# Editing a minibinder against a GFA family protein

The target is a GFA family protein from Alphaproteobacteria.

Target sequence: MTQASKAREGQDHEGGCRCGQLRFRMTTPALFTAACHCRGCQRMSGGPYSLTVAVAADRFEVTEGETVIGGLHGADIAHFHCPHCLSWVFTRPTGMDFVNIRTPMLDDPSGFTPFLETCTKDRLEGVTTTAPHSYEAFPPMEEFGDLLATYAAGPGRTG

Starting binder: MSEVSDKVLEEKIDRIVELLEEVGVDEDVRKELEELLKDKEFRRENREELLYLYGMLVFFKESDSDDDASREQINEQIKSMLEEFRK

This is the structural model for those sequences.
Amino acid sequence: MTQASKAREGQDHEGGCRCGQLRFRMTTPALFTAACHCRGCQRMSGGPYSLTVAVAADRFEVTEGETVIGGLHGADIAHFHCPHCLSWVFTRPTGMDFVNIRTPMLDDPSGFTPFLETCTKDRLEGVTTTAPHSYEAFPPMEEFGDLLATYAAGPGRTG
Amino acid sequence: MSEVSDKVLEEKIDRIVELLEEVGVDEDVRKELEELLKDKEFRRENREELLYLYGMLVFFKESDSDDDASREQINEQIKSMLEEFRK
């Protein structure tokens, strides 16, 4: 764990949708960052994978605008979009204590590169990430705990 | 342990039962877990494991990539939890 990253804990990072009407703030540290190659993420993003910054729910706040729920949703998960430009901005697993923010919706996403990647079984040909931890599907529970501890000790948690 | 985590798990018990069937978890494993989920001590002792399992089940459904390897991973997570509790 570096002294510089400890000094940056509690810093606000802002972002918003493509049209600028929906704005949010997240506060570091993040729980982890990820790229997910699953078919669901490909279809929802229109890209080769989704990129996520996960933060505790009390570290995330919509500061301007409205949201609409979109994508594949139901009792377990809600995906929040800007109602004007339809950007997918963040996701809340229902009743859970964290929020998955679309990394590209941050005003400065550069410090939040993916730490892990999931569903590489669905990776599109020619697509790669720099994630140091790769899973064909989803991490086993014990490995995920180790991943979270490693991420929490590293500089990426603050961007 | 966290009062928030206990509350969250209790709100998800019925949904976990539904998801086990929807995902197609092995019948013998599913039925044993469903019986144990009625036991408050089991739920408290395995809170973190059950919340992680819930995440895996939701992830499986959201991935739109139904495959046997992912389902097997879920079965193995459940089997590990059941084996620890039987002691």

All structures here are computed models of the complex, and the binding outcomes are predictions rather than measurements.

## E48F/L51I/S63D

On binder helix 3, E48 and L51 only graze target M141 and M96. Loop residue S63 rests on target C38 and forms backbone hydrogen bonds with R39 and G40.

Predicted binding is reduced, so the starting design stays the parent. F48 packs against M141, but D63 gives up serine's contacts for a salt bridge to target K121, close to the negative D122. That trade is a plausible cause.

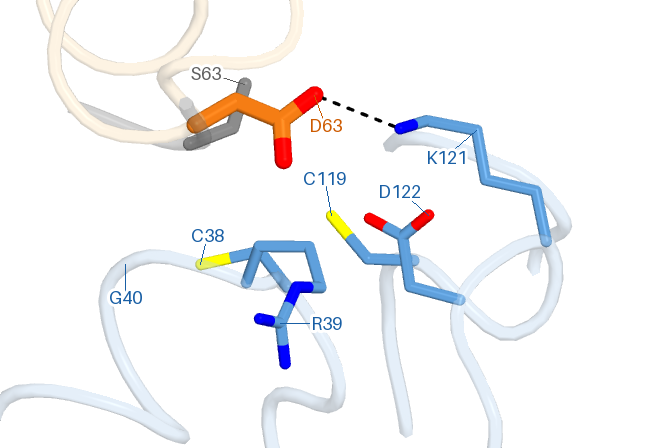
S63D near target C38, R39, G40, K121 and D122, with the old side chain gray, the new one orange and target residues blue. Dashes in these pictures mark polar contacts in a single prediction; some don't hold up in repeat predictions, and the text doesn't count them.

## E48T/Y52E/Q77R

E48 is marginal, while Y52 covers target F138, P140, M141 and F144 and hydrogen-bonds to the P139 backbone. Q77, on helix 4, bonds to the target's M141 backbone.

The modelled interaction gets much weaker. T48 makes no stable contact, and E52 and R77 merely touch M141. Putting a carboxylate where an aromatic ring covered a hydrophobic patch probably accounts for much of this.

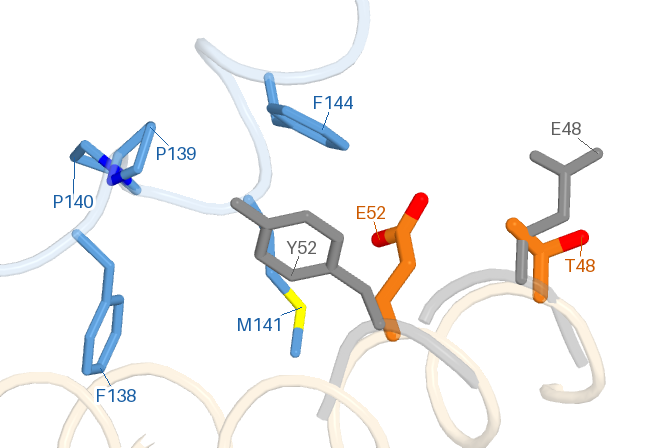
Y52E and E48T beside target F138, P139, P140, M141 and F144.

## E3N/E62Y/Q77D

E3 sits away from the target on helix 1. E62 touches target I77 and hydrogen-bonds to H79, and Q77 holds the target's M141 backbone.

Predicted binding is improved, and this variant becomes the parent. Y62 spreads across target L72, H73, G74, D76 and I77, with a hydrogen bond to D76. Binder D77 keeps its predecessor's bond and adds packing on P140 and M141, while N3 stays uninvolved. The ring's broad coverage is a likely contributor, though D77 may share the credit.

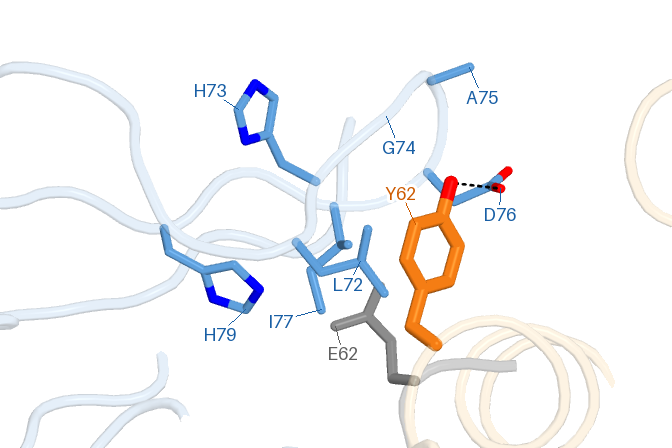
E62Y against the target stretch from L72 to I77, and H79.

## K12I/S65P

K12 bonds to the target's T94 backbone and lies on G95 and M96. Loop residue S65 touches target C38 and hydrogen-bonds with R39, K121 and D122.

Predicted binding is essentially unchanged, and the parent stays. I12 keeps only G95 and P65 has no lasting contact. New bonds from the binder's N-terminus to target D97 may compensate.

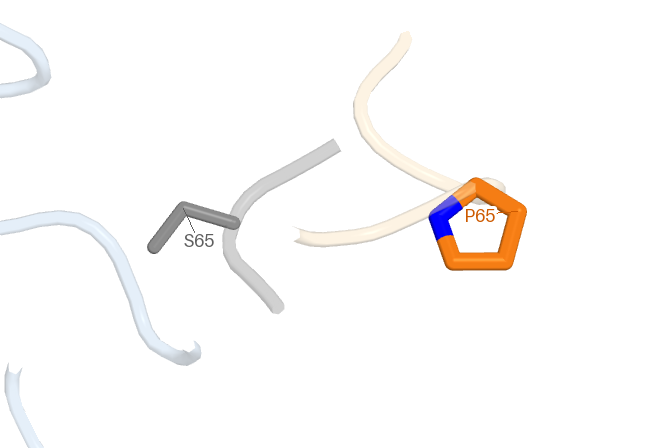
S65P, with the old binder laid onto the new pose and no target residue near enough to draw.

## M56G/Q73M

M56 on helix 3 and Q73 on helix 4 both pack against target F138, and Q73 also bonds to its backbone.

This variant ranks worse. M73 touches F138 and P140 but cannot replace the hydrogen bond, and G56 loses contact. Glycine also tends to destabilize helices, so either edit could be responsible.

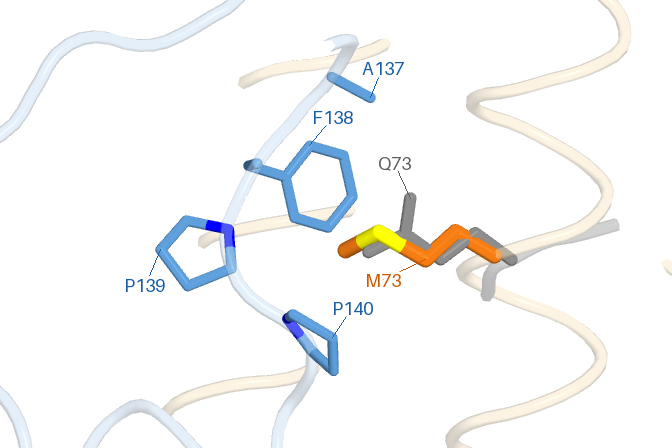
Q73M next to target A137, F138, P139 and P140.

## V8F/Y54H/S65A

V8 and Y54 both lean on target M96, while S65 makes its polar contacts with target R39, K121 and D122.

The modelled interaction gets weaker. F8 reaches target G95, M96 and D97, but H54 hardly meets M96 and A65 disengages. Since proline was tolerated at 65, losing serine's bonds is unlikely to be the whole explanation.

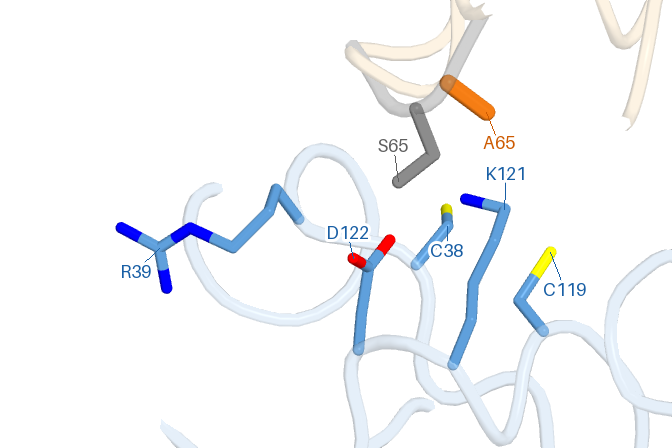
S65A near target C38, R39, K121 and D122.

## F59N/S65V

F59, on helix 3, packs against target C38, C119 and F138. S65 contacts the neighboring R39, K121 and D122.

Predicted binding is reduced. N59 retains only F138, V65 makes no stable contact, and binder M56 and I74 also slip off F138. A small polar amide probably fills this hydrophobic site poorly.

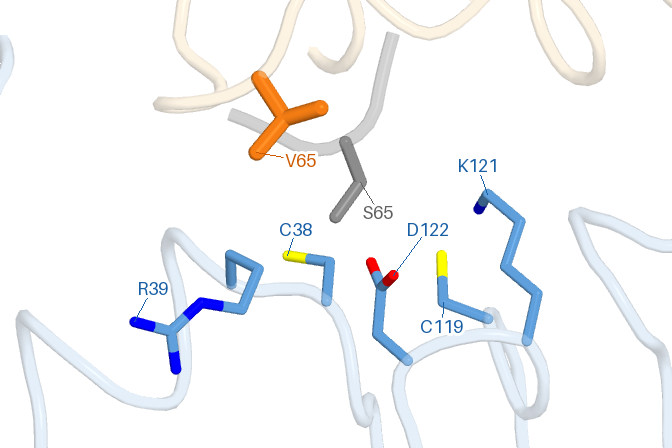
S65V near target C38, R39, C119, K121 and D122.

## G55L/A69V

Neither G55 on helix 3 nor A69 on helix 4 has a lasting contact with the target.

The modelled interaction gets stronger, and both edits carry forward into the new parent. L55 packs against target P93, M96 and F98, and V69 against K121 and E136. Binder K61 also gains a salt bridge to target D76. Leucine plausibly fills an empty hydrophobic space and steadies the helix, though its share cannot be separated from valine's.

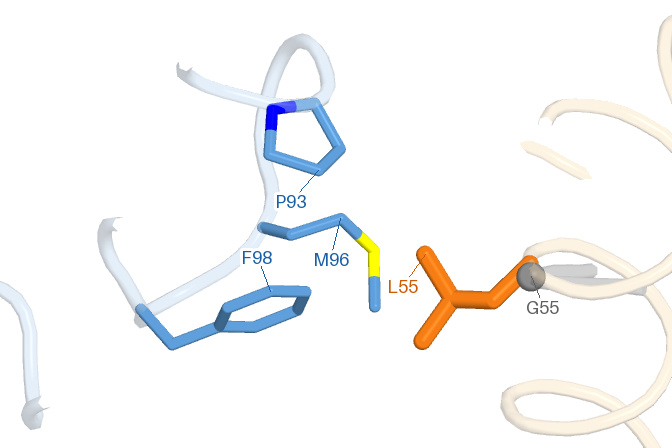
G55L beside target P93, M96 and F98.

## M1F/E48F

In this parent, both M1 and E48 are clear of the target.

The variant ranks about the same, so neither edit is kept. F1 brushes target D97, and F48 packs against F144, G145 and L148. The contacts don't explain why this extra packing brings no gain.

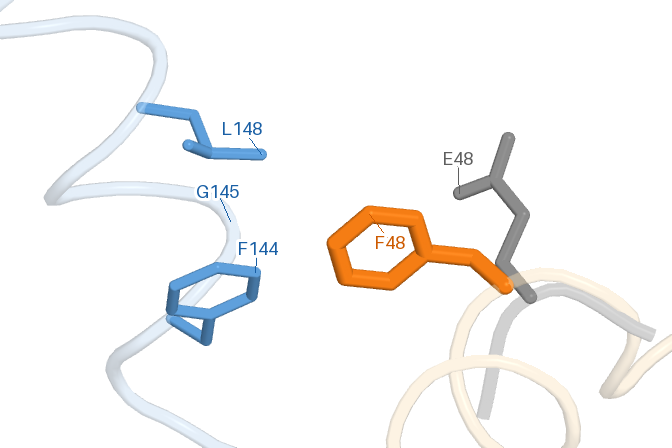
E48F beside target F144, G145 and L148.

## L55W/V69Y/M81I

L55 sits on target P93, M96 and F98, V69 on K121 and E136, and helix 4's M81 on M141.

Predicted binding is reduced. W55 loses M96, Y69 trades K121 for A137, and I81 still touches M141. Binder F59 and F60 also lose packing, which suggests the larger rings disturb the fit.

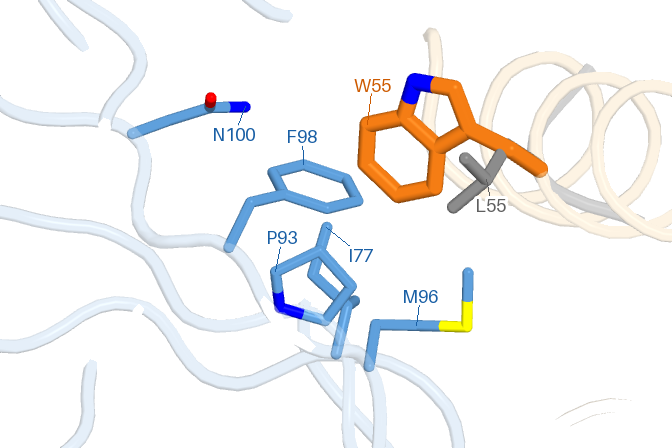
L55W among target I77, P93, M96, F98 and N100.

## S63D/D64E/S65Y

In the binder loop, S63 pairs with the backbone of target R39 and G40, D64 forms a salt bridge with R43, and S65 bonds to D122.

The variant ranks worse. D63 keeps only the G40 bond, Y65 lies on R39, and E64 leaves R43 for K121, beside the like-charged D122. As in the earlier S63D variant, the loop seems to lose backbone pairing and bring an acid near D122.

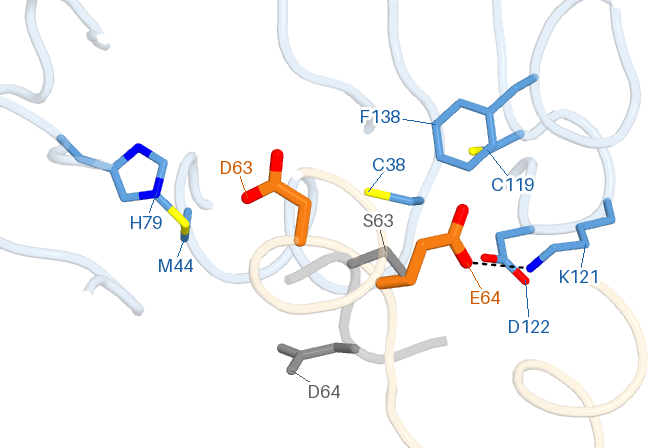
D64E and S63D near target C38, C119, K121 and D122.

## L51K/Y54S/S65L

L51 and Y54 both pack against target M96, and S65 hydrogen-bonds to target D122.

The modelled interaction gets weaker. K51 and S54 scarcely reach M96, binder L55 loses it too, and L65 touches target C119 instead of D122. Stripping the hydrophobic cover from M96 is a likely cost.

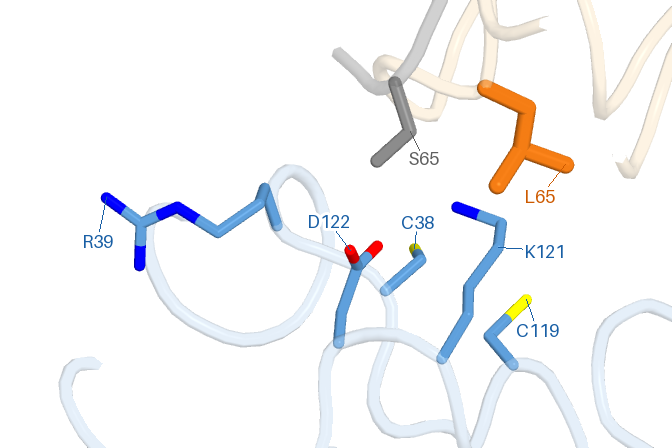
S65L near target C38, R39, C119, K121 and D122.

## K12A/E49R/L51V

K12 bonds to the target's T94 backbone, E49 touches target M141, and L51 rests on M96.

Predicted binding is roughly unchanged, and the parent stays. A12 and V51 only skim M96, while R49 still packs on M141. K12's bond again looks dispensable, and full contact from 51 seems optional, at least with Y54 present.

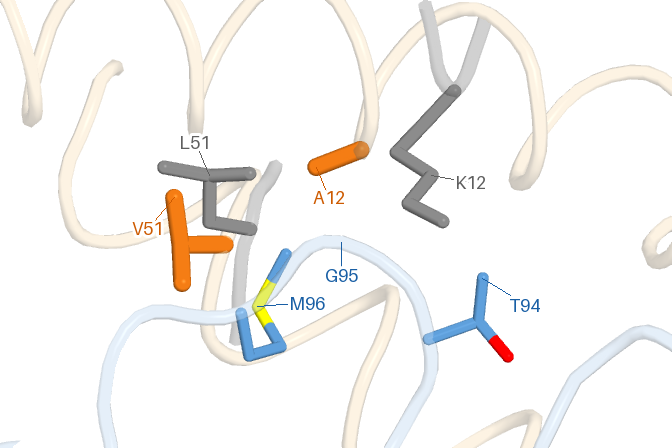
K12A and L51V near target T94, G95 and M96.

## Y52V/M56V/V58F

Along helix 3, Y52 bonds to the target's P139 backbone and packs on M141 and F144. M56 touches target F138, and V58 touches D76 and I77.

This variant ranks far worse. V52 keeps the packing but loses the bond, and V56 still meets F138. F58 extends to target P93 as binder L55 loses it, suggesting crowding. Both large drops involve replacing Y52, which points to the tyrosine without isolating it.

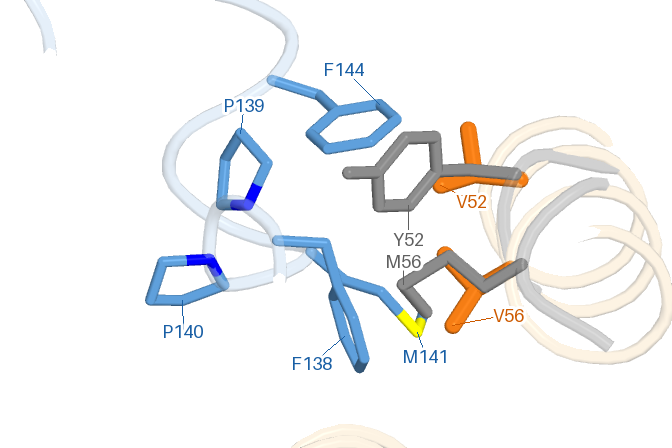
Y52V and M56V beside target F138, P139, P140, M141 and F144.

## V8Q/F60L/S70A

V8 grazes target G95 and M96, F60 packs on F138, and S70 lightly touches K121, A137 and F138.

The modelled interaction holds about level, so the parent is retained. Q8 packs on target M96 and D97 and bonds to the D97 backbone. L60 leaves F138 as A70 settles onto it, so gains and losses may cancel.

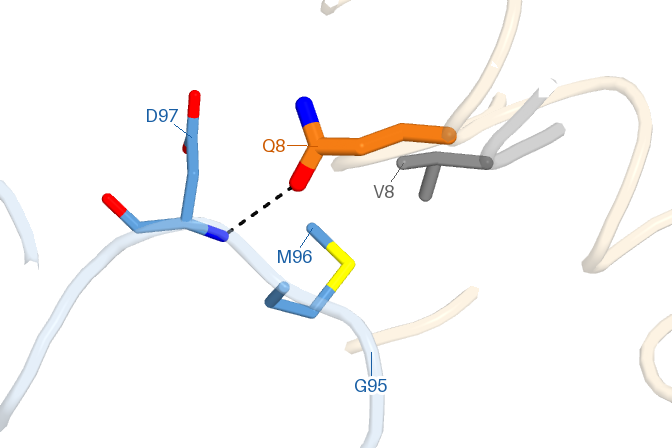
V8Q near target G95, M96 and D97.

## V8L/E49Y/V69D

V8 has only slight contact with target G95 and M96. E49 packs on target M141, and V69 on K121 and E136.

Predicted binding is reduced. L8 stays peripheral and Y49 keeps M141, although binder M81 loses it. D69 makes no stable contact, perhaps because target E136 repels it.

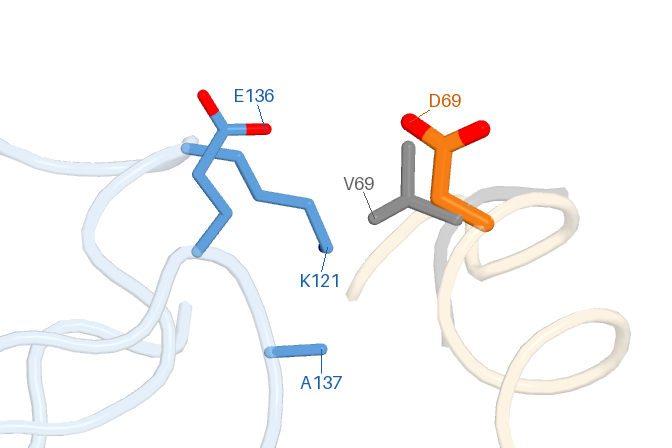
V69D near target K121, E136 and A137.

## What the predictions favor

The best design carries E3N/G55L/E62Y/A69V/Q77D. It ranks far better than the start, and its modelled interface is confident.

Final binder: MSNVSDKVLEEKIDRIVELLEEVGVDEDVRKELEELLKDKEFRRENREELLYLYLMLVFFKYSDSDDDVSREQINEDIKSMLEEFRK

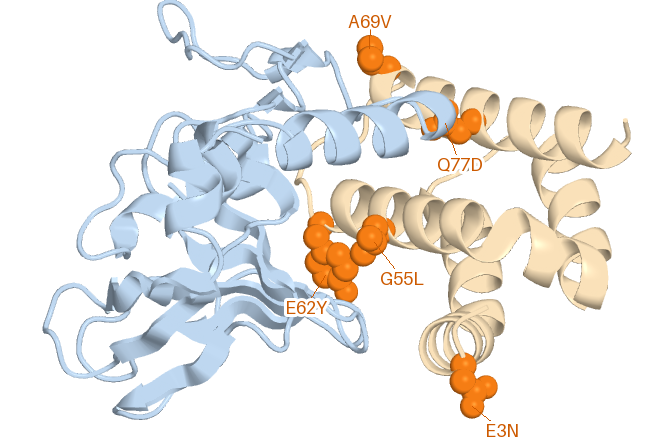
The whole final complex, with the target pale blue, the binder pale orange and side chains that differ from the start as orange spheres.

Most edits were made in groups, so the preferences at single positions are inferences.

Binder helix 3 carries most of the interface. The predictions favor tyrosine at 52, covering target M141 and F144 while bonding to the P139 backbone, and tyrosine at 62, lying along the target's L72–I77 stretch. Target P93, M96 and F98 suit a mid-sized aliphatic residue such as L55, with Y54 helping to cover M96. Target F138 suits hydrophobic partners such as M56 and F59.

The binder loop does best with S63 pairing with the backbone of target R39 and G40, and D64 bridging to R43. At 65, only the variant with proline matches serine. On helix 4, the models favor a compact nonpolar V69 against target K121 and E136, and D77 bonding to the target's M141 backbone. Positions 1, 12 and 48 look comparatively forgiving.

The predictions argue against replacing Y52, putting small polar residues at 54 or 59 or glycine at 56, forcing large rings into 55, 58 or 69, and placing acids near target D122 or E136.